A phenylalanine sits in a loop near the end of the target chain, with a histidine and several charged residues close by. That loop and a neighboring patch of strands form the site on our target, immunity protein 8 of a bacterial polymorphic toxin system. The binder is a helical miniprotein of 87 residues.

Target sequence: MNAELKRVHSPDIYNLKSYHPECSDSFCFLLQAMIGPAGEDGEESFDIEICTPKWIESHLEINDVLIGVHYLIVREYSYQKIIHSIEKFLLGCSGASWGEVAKKVSKLGFWEFEAHKDVGP

Starting binder: GKKYKKVSKEVKEINKKLIKALENFDKLSEEEVKEVKSEAVDFLYDNKKFIADLKKYGEKGEKQYEKIQKEVDYLGILLYFLRRRLR

Every structure here is modeled, and every verdict on binding is a prediction drawn from those models, with nothing measured.

At the outset, the binder's second helix lays Val41, Leu44 and Tyr45 against that target phenylalanine, Phe113. Its third helix crosses the strands, where binder Asp73 pairs with target Arg7, and binder Tyr80 and Arg84 meet target Glu49. Each mutant is compared with the parent sequence, meaning the best design so far, and only an improvement is carried forward.

## Ser38 to Glu

With Ser38 changed to Glu, the binder may well hold the target much as before, the prediction suggests. Neither side chain makes lasting contact from this spot on helix 2. Elsewhere, binder Arg83 trades a hydrogen bond to the backbone of target Glu112 for a salt bridge to target Asp47, and binder Arg84 lets go of target Glu49. These shifts bring no net benefit, so Ser38 stays.

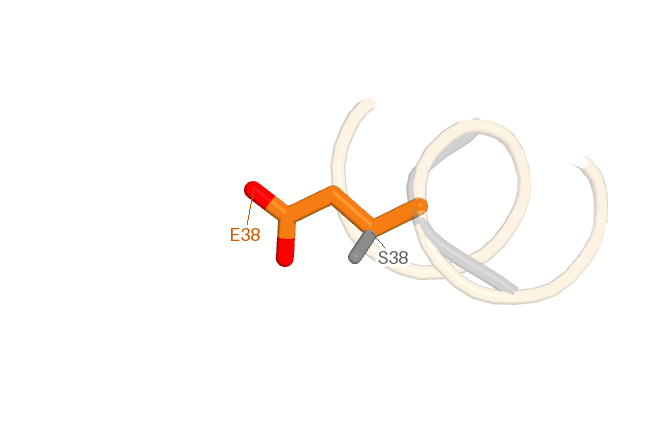
Ser38 to Glu, with the old side chain gray and the new one orange; target residues, blue in these close-ups, are too distant to appear here. These views use one predicted model apiece and draw its polar contacts as dashes; only those that persist from model to model count as bonds in the text.

## Tyr80 to Lys

With Tyr80 mutated to Lys, predicted binding is greatly reduced. The helix 3 tyrosine rests against target Leu30 and Asp47 and hydrogen bonds to Glu49, whereas the mutant cannot be placed reliably on the target. Lysine might seem a natural partner for those acids, but a flexible chain probably cannot replace a broad ring tipped with a hydroxyl. Tyr80 is kept.

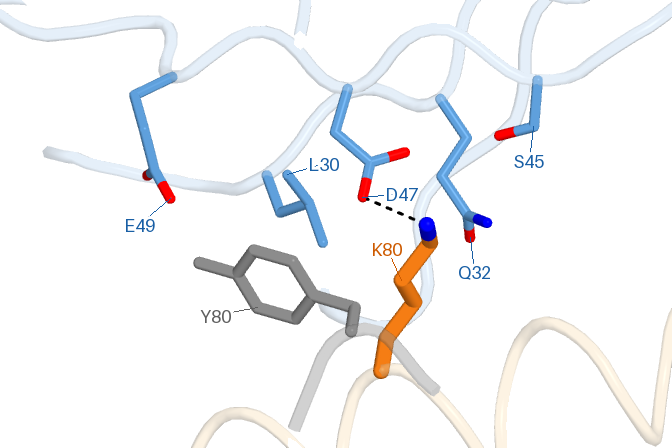
Tyr80 to Lys, beside target Leu30, Gln32, Ser45, Asp47 and Glu49.

## Arg84 to Leu

So here's the deal with the Arg84 to Leu mutant: it is predicted to bind worse. Arginine reaches from helix 3 to form a salt bridge with target Glu49, while leucine finds no regular partner. Among other shifts, binder Asp42 loses its bridge to target Lys117.

The Glu49 bridge also vanishes in the Ser38 mutant at no apparent cost, so its loss alone is a poor explanation. A positive charge may simply suit this acidic neighborhood, and the parent sequence keeps it.

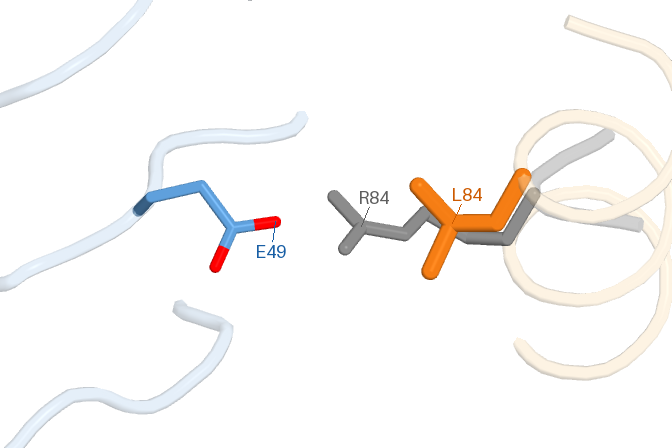
Arg84 to Leu, shown with target Glu49.

## Leu44 to Phe

Predicted binding after Leu44 to Phe: sharply reduced. Leucine on helix 2 nestles against target Phe113, and with phenylalanine in its place no convincing complex emerges. Aromatic rings often pack well together, but the larger, stiffer side chain may be awkward to fit here. The mutation is dropped.

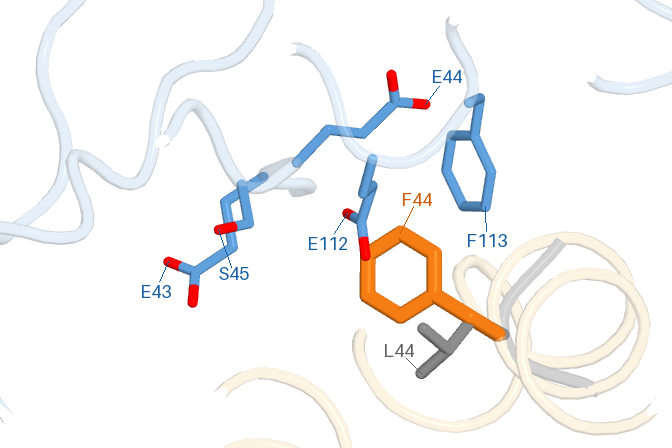
Leu44 to Phe, laid onto the parent's pose, with target Glu43, Glu44, Ser45, Glu112 and Phe113.

## Tyr45 to Phe

Should Tyr45 become Phe, recognition of the target is expected to deteriorate. This helix 2 ring still lies against target Phe113, His116 and Asp118, and now reaches Val119 too, so lost packing does not explain the result. The only group removed is the hydroxyl, which plausibly suits the polar surroundings of Asp118 better than a bare ring edge does. Tyr45 remains.

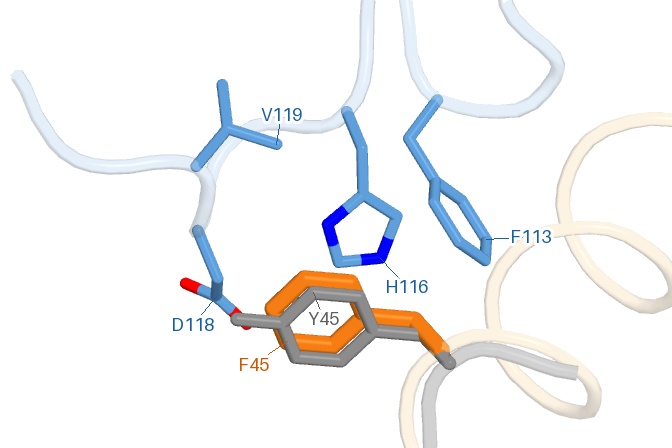
Tyr45 to Phe, among target Phe113, His116, Asp118 and Val119.

## Lys56 to Asp

Introduced into the binder, Lys56 to Asp gives a computed affinity that is severely compromised. The helix 2 lysine only grazes target Asp41, yet the mutant has no dependable binding orientation. Putting an acid near another acid probably turns a mild attraction into repulsion, although so faint a contact hardly accounts for the size of the drop. Lys56 stays.

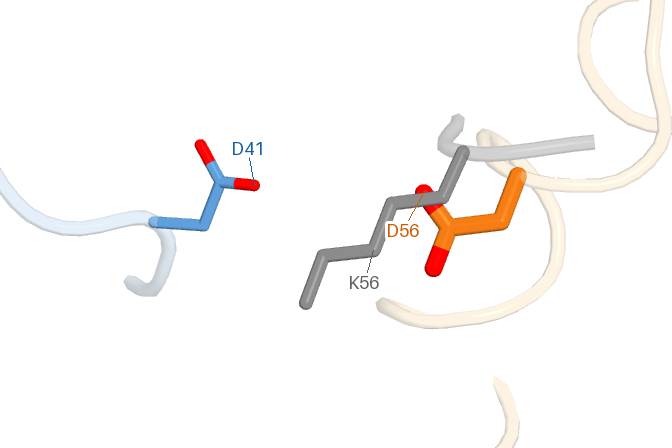
Lys56 to Asp, near target Asp41.

## Lys67 to Glu

With Lys67 changed to Glu, the binder is predicted to grip the target about as well as before. This is another charge reversal, but on helix 3 at a position where neither residue steadily engages the target, which may be why it is tolerated. Binder Arg83 again switches from the target's Glu112 backbone to Asp47. The parent sequence is unchanged.

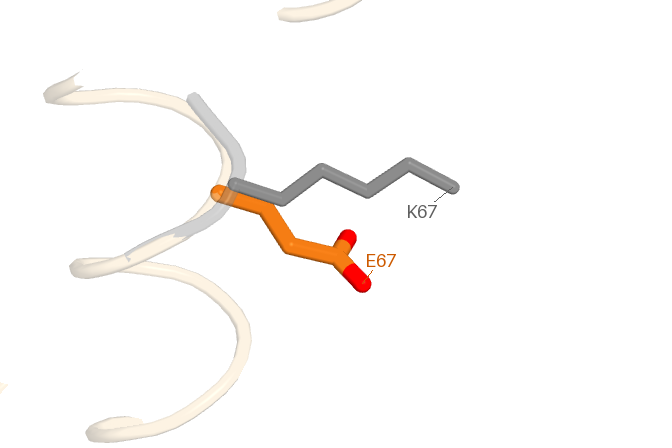
Lys67 to Glu, with no target residue near enough to draw.

## Asp73 to Ile

Once Asp73 is mutated to Ile, modeled binding falls steeply. From helix 3, the aspartate forms a salt bridge with target Arg7 and touches His9, though it also sits near the like charge of Glu43. Isoleucine would remove that repulsion, but the model can no longer settle on a complex. The pairing with Arg7 seems to be worth more than the relief, and Asp73 is retained.

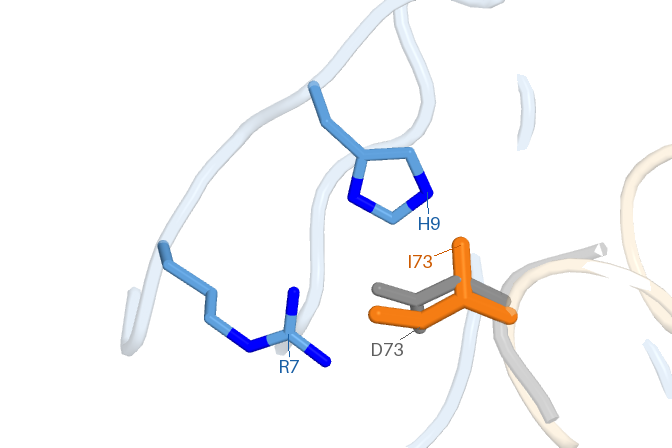
Asp73 to Ile, next to target Arg7 and His9.

## Arg83 to Trp

The story with Arg83 to Trp is that predicted binding is far worse. In the parent sequence, this helix 3 arginine lies along target Phe110 and Glu112 and hydrogen bonds to the latter's backbone. The tryptophan mutant yields no trustworthy arrangement. Its ring offers plenty of surface, but perhaps the site needs arginine's flexibility or charge. The mutation is set aside.

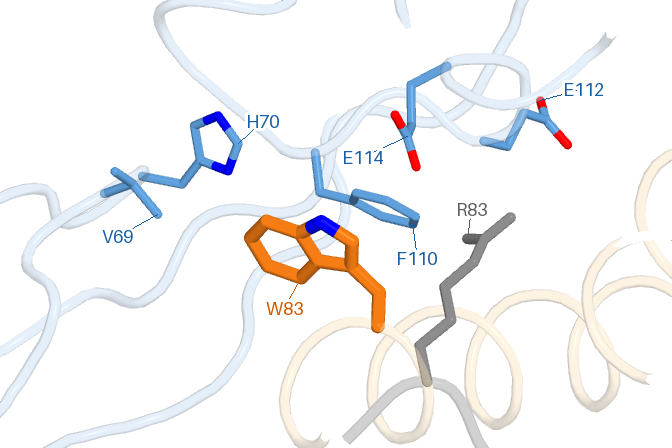
Arg83 to Trp, with target Val69, His70, Phe110, Glu112 and Glu114.

## Arg83 to Ala

Computed binding after Arg83 to Ala: also far weaker, with the binder's placement again uncertain. Alanine is presumably too short to reach target Phe110 or Glu112. Since a small replacement fares as badly as a large one, crowding alone cannot explain both. The likelier common thread is the loss of a long, positive side chain beside the target's acids, so Arg83 stays.

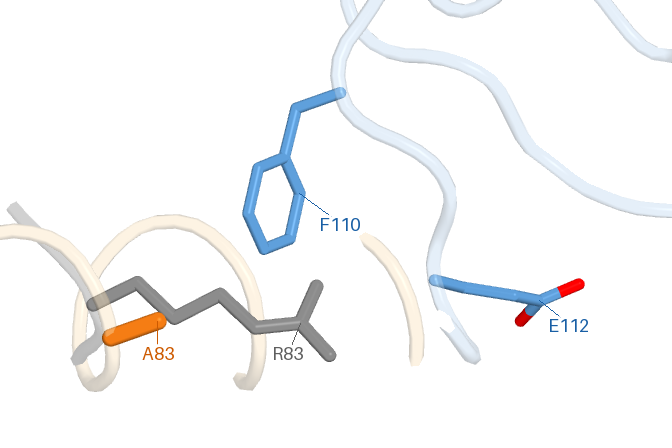
Arg83 to Ala, laid onto the parent's pose, with target Phe110 and Glu112.

## Gly76 to Arg

Should Gly76 become Arg, recognition of the target is predicted to improve. Glycine on helix 3 offers only a backbone hydrogen bond to target Gln32. Arginine keeps that bond, stretches across target Met34 and Ser45, and forms a salt bridge with Glu112.

There are apparent costs: the new charge lies near target Arg7, binder Tyr80 slips off target Asp47, and binder Arg84 loses its bridge to Glu49. Binder Arg83 also makes its familiar switch to Asp47. Filling unused space and pairing with an acid seem to outweigh the losses, and this mutant becomes the parent sequence.

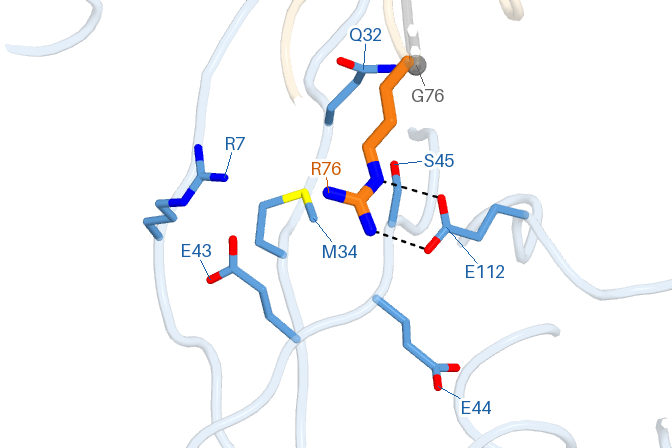
Gly76 to Arg, surrounded by target residues including Arg7, Gln32, Met34, Ser45 and Glu112.

## Leu44 to Phe, alongside Arg76

Introduced into the new parent sequence, Leu44 to Phe lowers the predicted affinity. This time there is a complex to inspect. Where leucine touches only target Phe113, phenylalanine also meets Glu112, and binder Lys48 settles against Phe113. However, binder Arg76 loses its backbone hydrogen bond to target Gln32.

Taken together, the two attempts suggest that extra bulk here disturbs how the binder sits. Leu44 is kept.

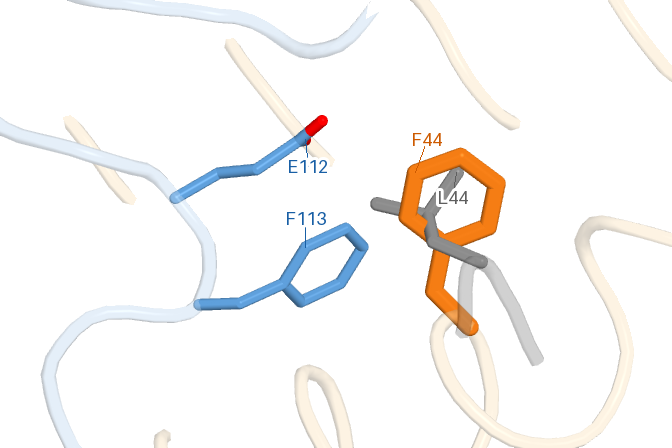
Leu44 to Phe in the Arg76 background, with target Glu112 and Phe113.

## Val41 to Phe

With Val41 changed to Phe, the binder is expected to hold the target less avidly. Valine on helix 2 contacts both Phe113 and His116 of the target, but the bigger ring keeps only His116. Binder Lys48 picks up contact with Phe113, while binder Asp42 loses its salt bridge to target Lys117. A compact side chain appears to fit this loop better, and Val41 stays.

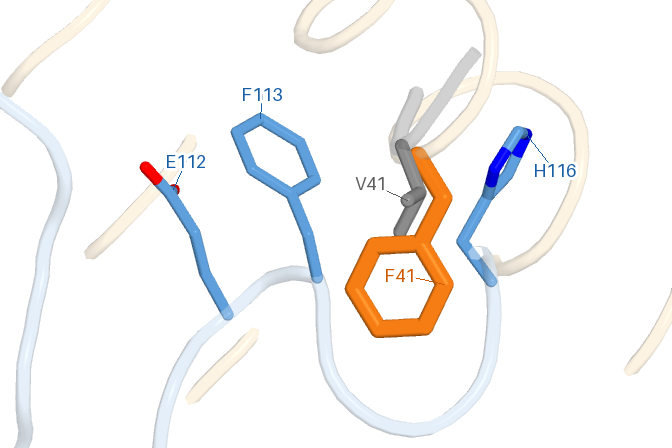
Val41 to Phe, beside target Glu112, Phe113 and His116.

## Gln69 to Arg

With Gln69 mutated to Arg, predicted binding is enhanced. The helix 3 glutamine only brushes target Arg7 and Glu43, whereas arginine lies directly against Arg7 despite their shared charge. Arginines can stack their flat ends, especially with acids nearby, and binder Asp73 and target Glu43 might offset the repulsion. That is an inference, as the contacts show no new salt bridge. Arg69 joins Arg76 in the parent sequence.

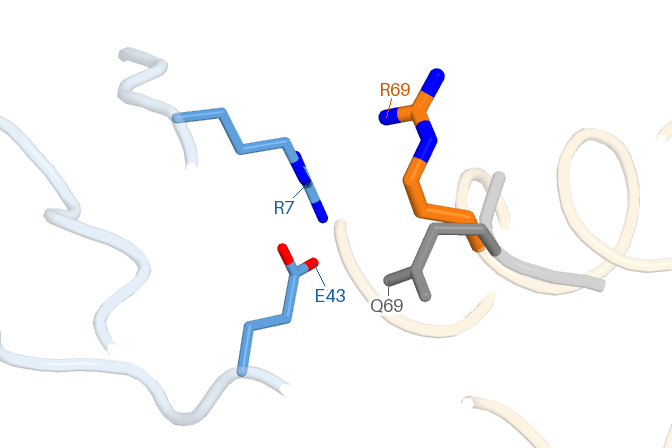
Gln69 to Arg, with target Arg7 and Glu43.

## Ile77 to Gln

Here's how the Ile77 to Gln mutant fares: it is predicted to bind about the same. In the current parent sequence, this helix 3 isoleucine leans on target His9 and Pro11, while glutamine keeps only Pro11. The position apparently accepts a polar side chain of similar size, but with nothing gained, Ile77 remains.

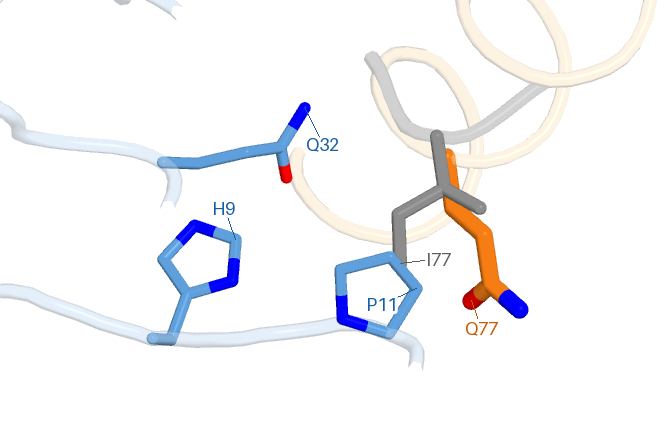
Ile77 to Gln, near target His9, Pro11 and Gln32.

## Asp53 to Glu

Modeled binding after Asp53 to Glu: essentially unchanged. The mutation lengthens a helix 2 side chain by one carbon and preserves its charge. Neither version has a persistent partner on the target, which fits the neutral result, and Asp53 is kept.

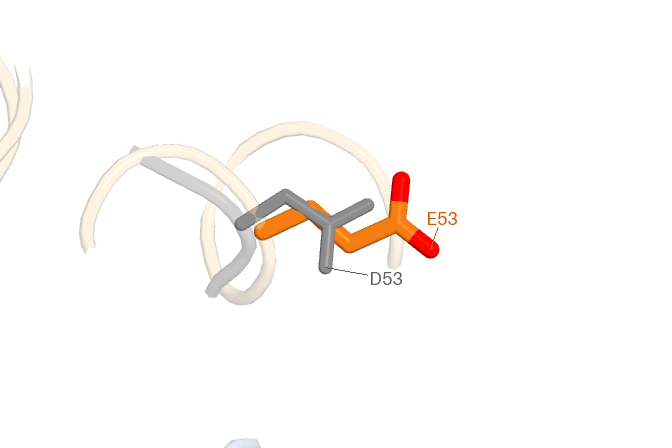
Asp53 to Glu, with no target residue within drawing distance.

## Lys63 to Glu

Should Lys63 become Glu, recognition of the target is expected to continue much as it is. Neither residue makes sustained contact from this part of helix 3. As at position 67, a charge reversal off the interface seems to matter little, and the mutation is not carried forward.

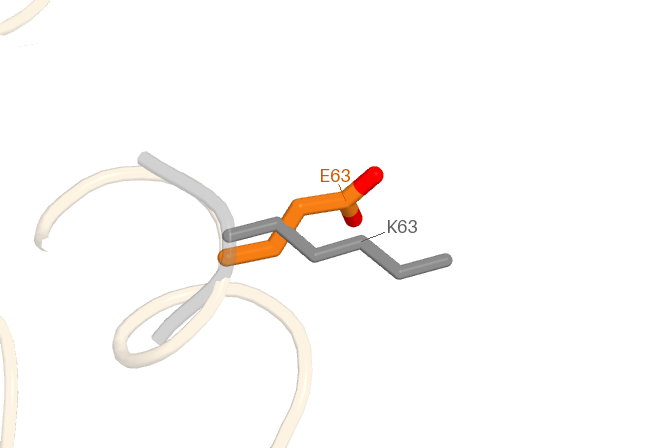
Lys63 to Glu, with no target residue close enough to show.

## What this target wants

The best design carries Gly76 to Arg and Gln69 to Arg. It is predicted to bind far better than the starting binder, and its interface is modeled with confidence.

Final binder: GKKYKKVSKEVKEINKKLIKALENFDKLSEEEVKEVKSEAVDFLYDNKKFIADLKKYGEKGEKQYEKIRKEVDYLRILLYFLRRRLR

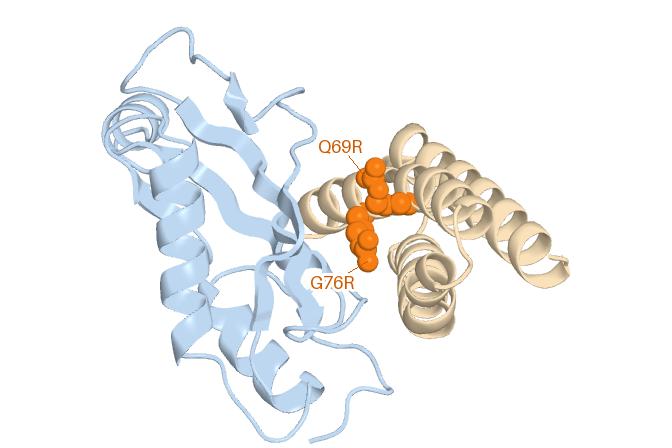
The whole final complex, with the target pale blue, the binder pale orange, and the changed side chains, Arg69 and Arg76, as orange spheres.

On helix 3, the predictions favor long, positive side chains at specific places: Arg76 to cover target Met34 and Ser45 and pair with Glu112, Arg69 to lie against target Arg7, and Arg83 to rest on target Phe110. They also favor an acid at binder position 73, facing Arg7, and tyrosine at 80, between target Leu30 and Glu49. Arginine is preferred over leucine at 84, even though its salt bridge is absent from the final model.

On helix 2, the predictions favor the modest hydrophobic side chains of Val41 and Leu44 around target Phe113. Beside them belongs Tyr45, which in the final model also hydrogen bonds to the backbone of target Asp118. Salt bridges flank this patch, joining binder Asp42, Lys48 and Lys55 to target Lys117, Glu44 and Asp41 respectively, although no mutant tests them directly.

The changes to avoid, by these predictions, are phenylalanine at binder positions 41, 44 or 45, aspartate at 56, isoleucine at 73, lysine at 80, and tryptophan or alanine at 83. Position 77 tolerates glutamine, and the mutations tried at 38, 53, 63 and 67, all outside the interface, make little difference to predicted binding.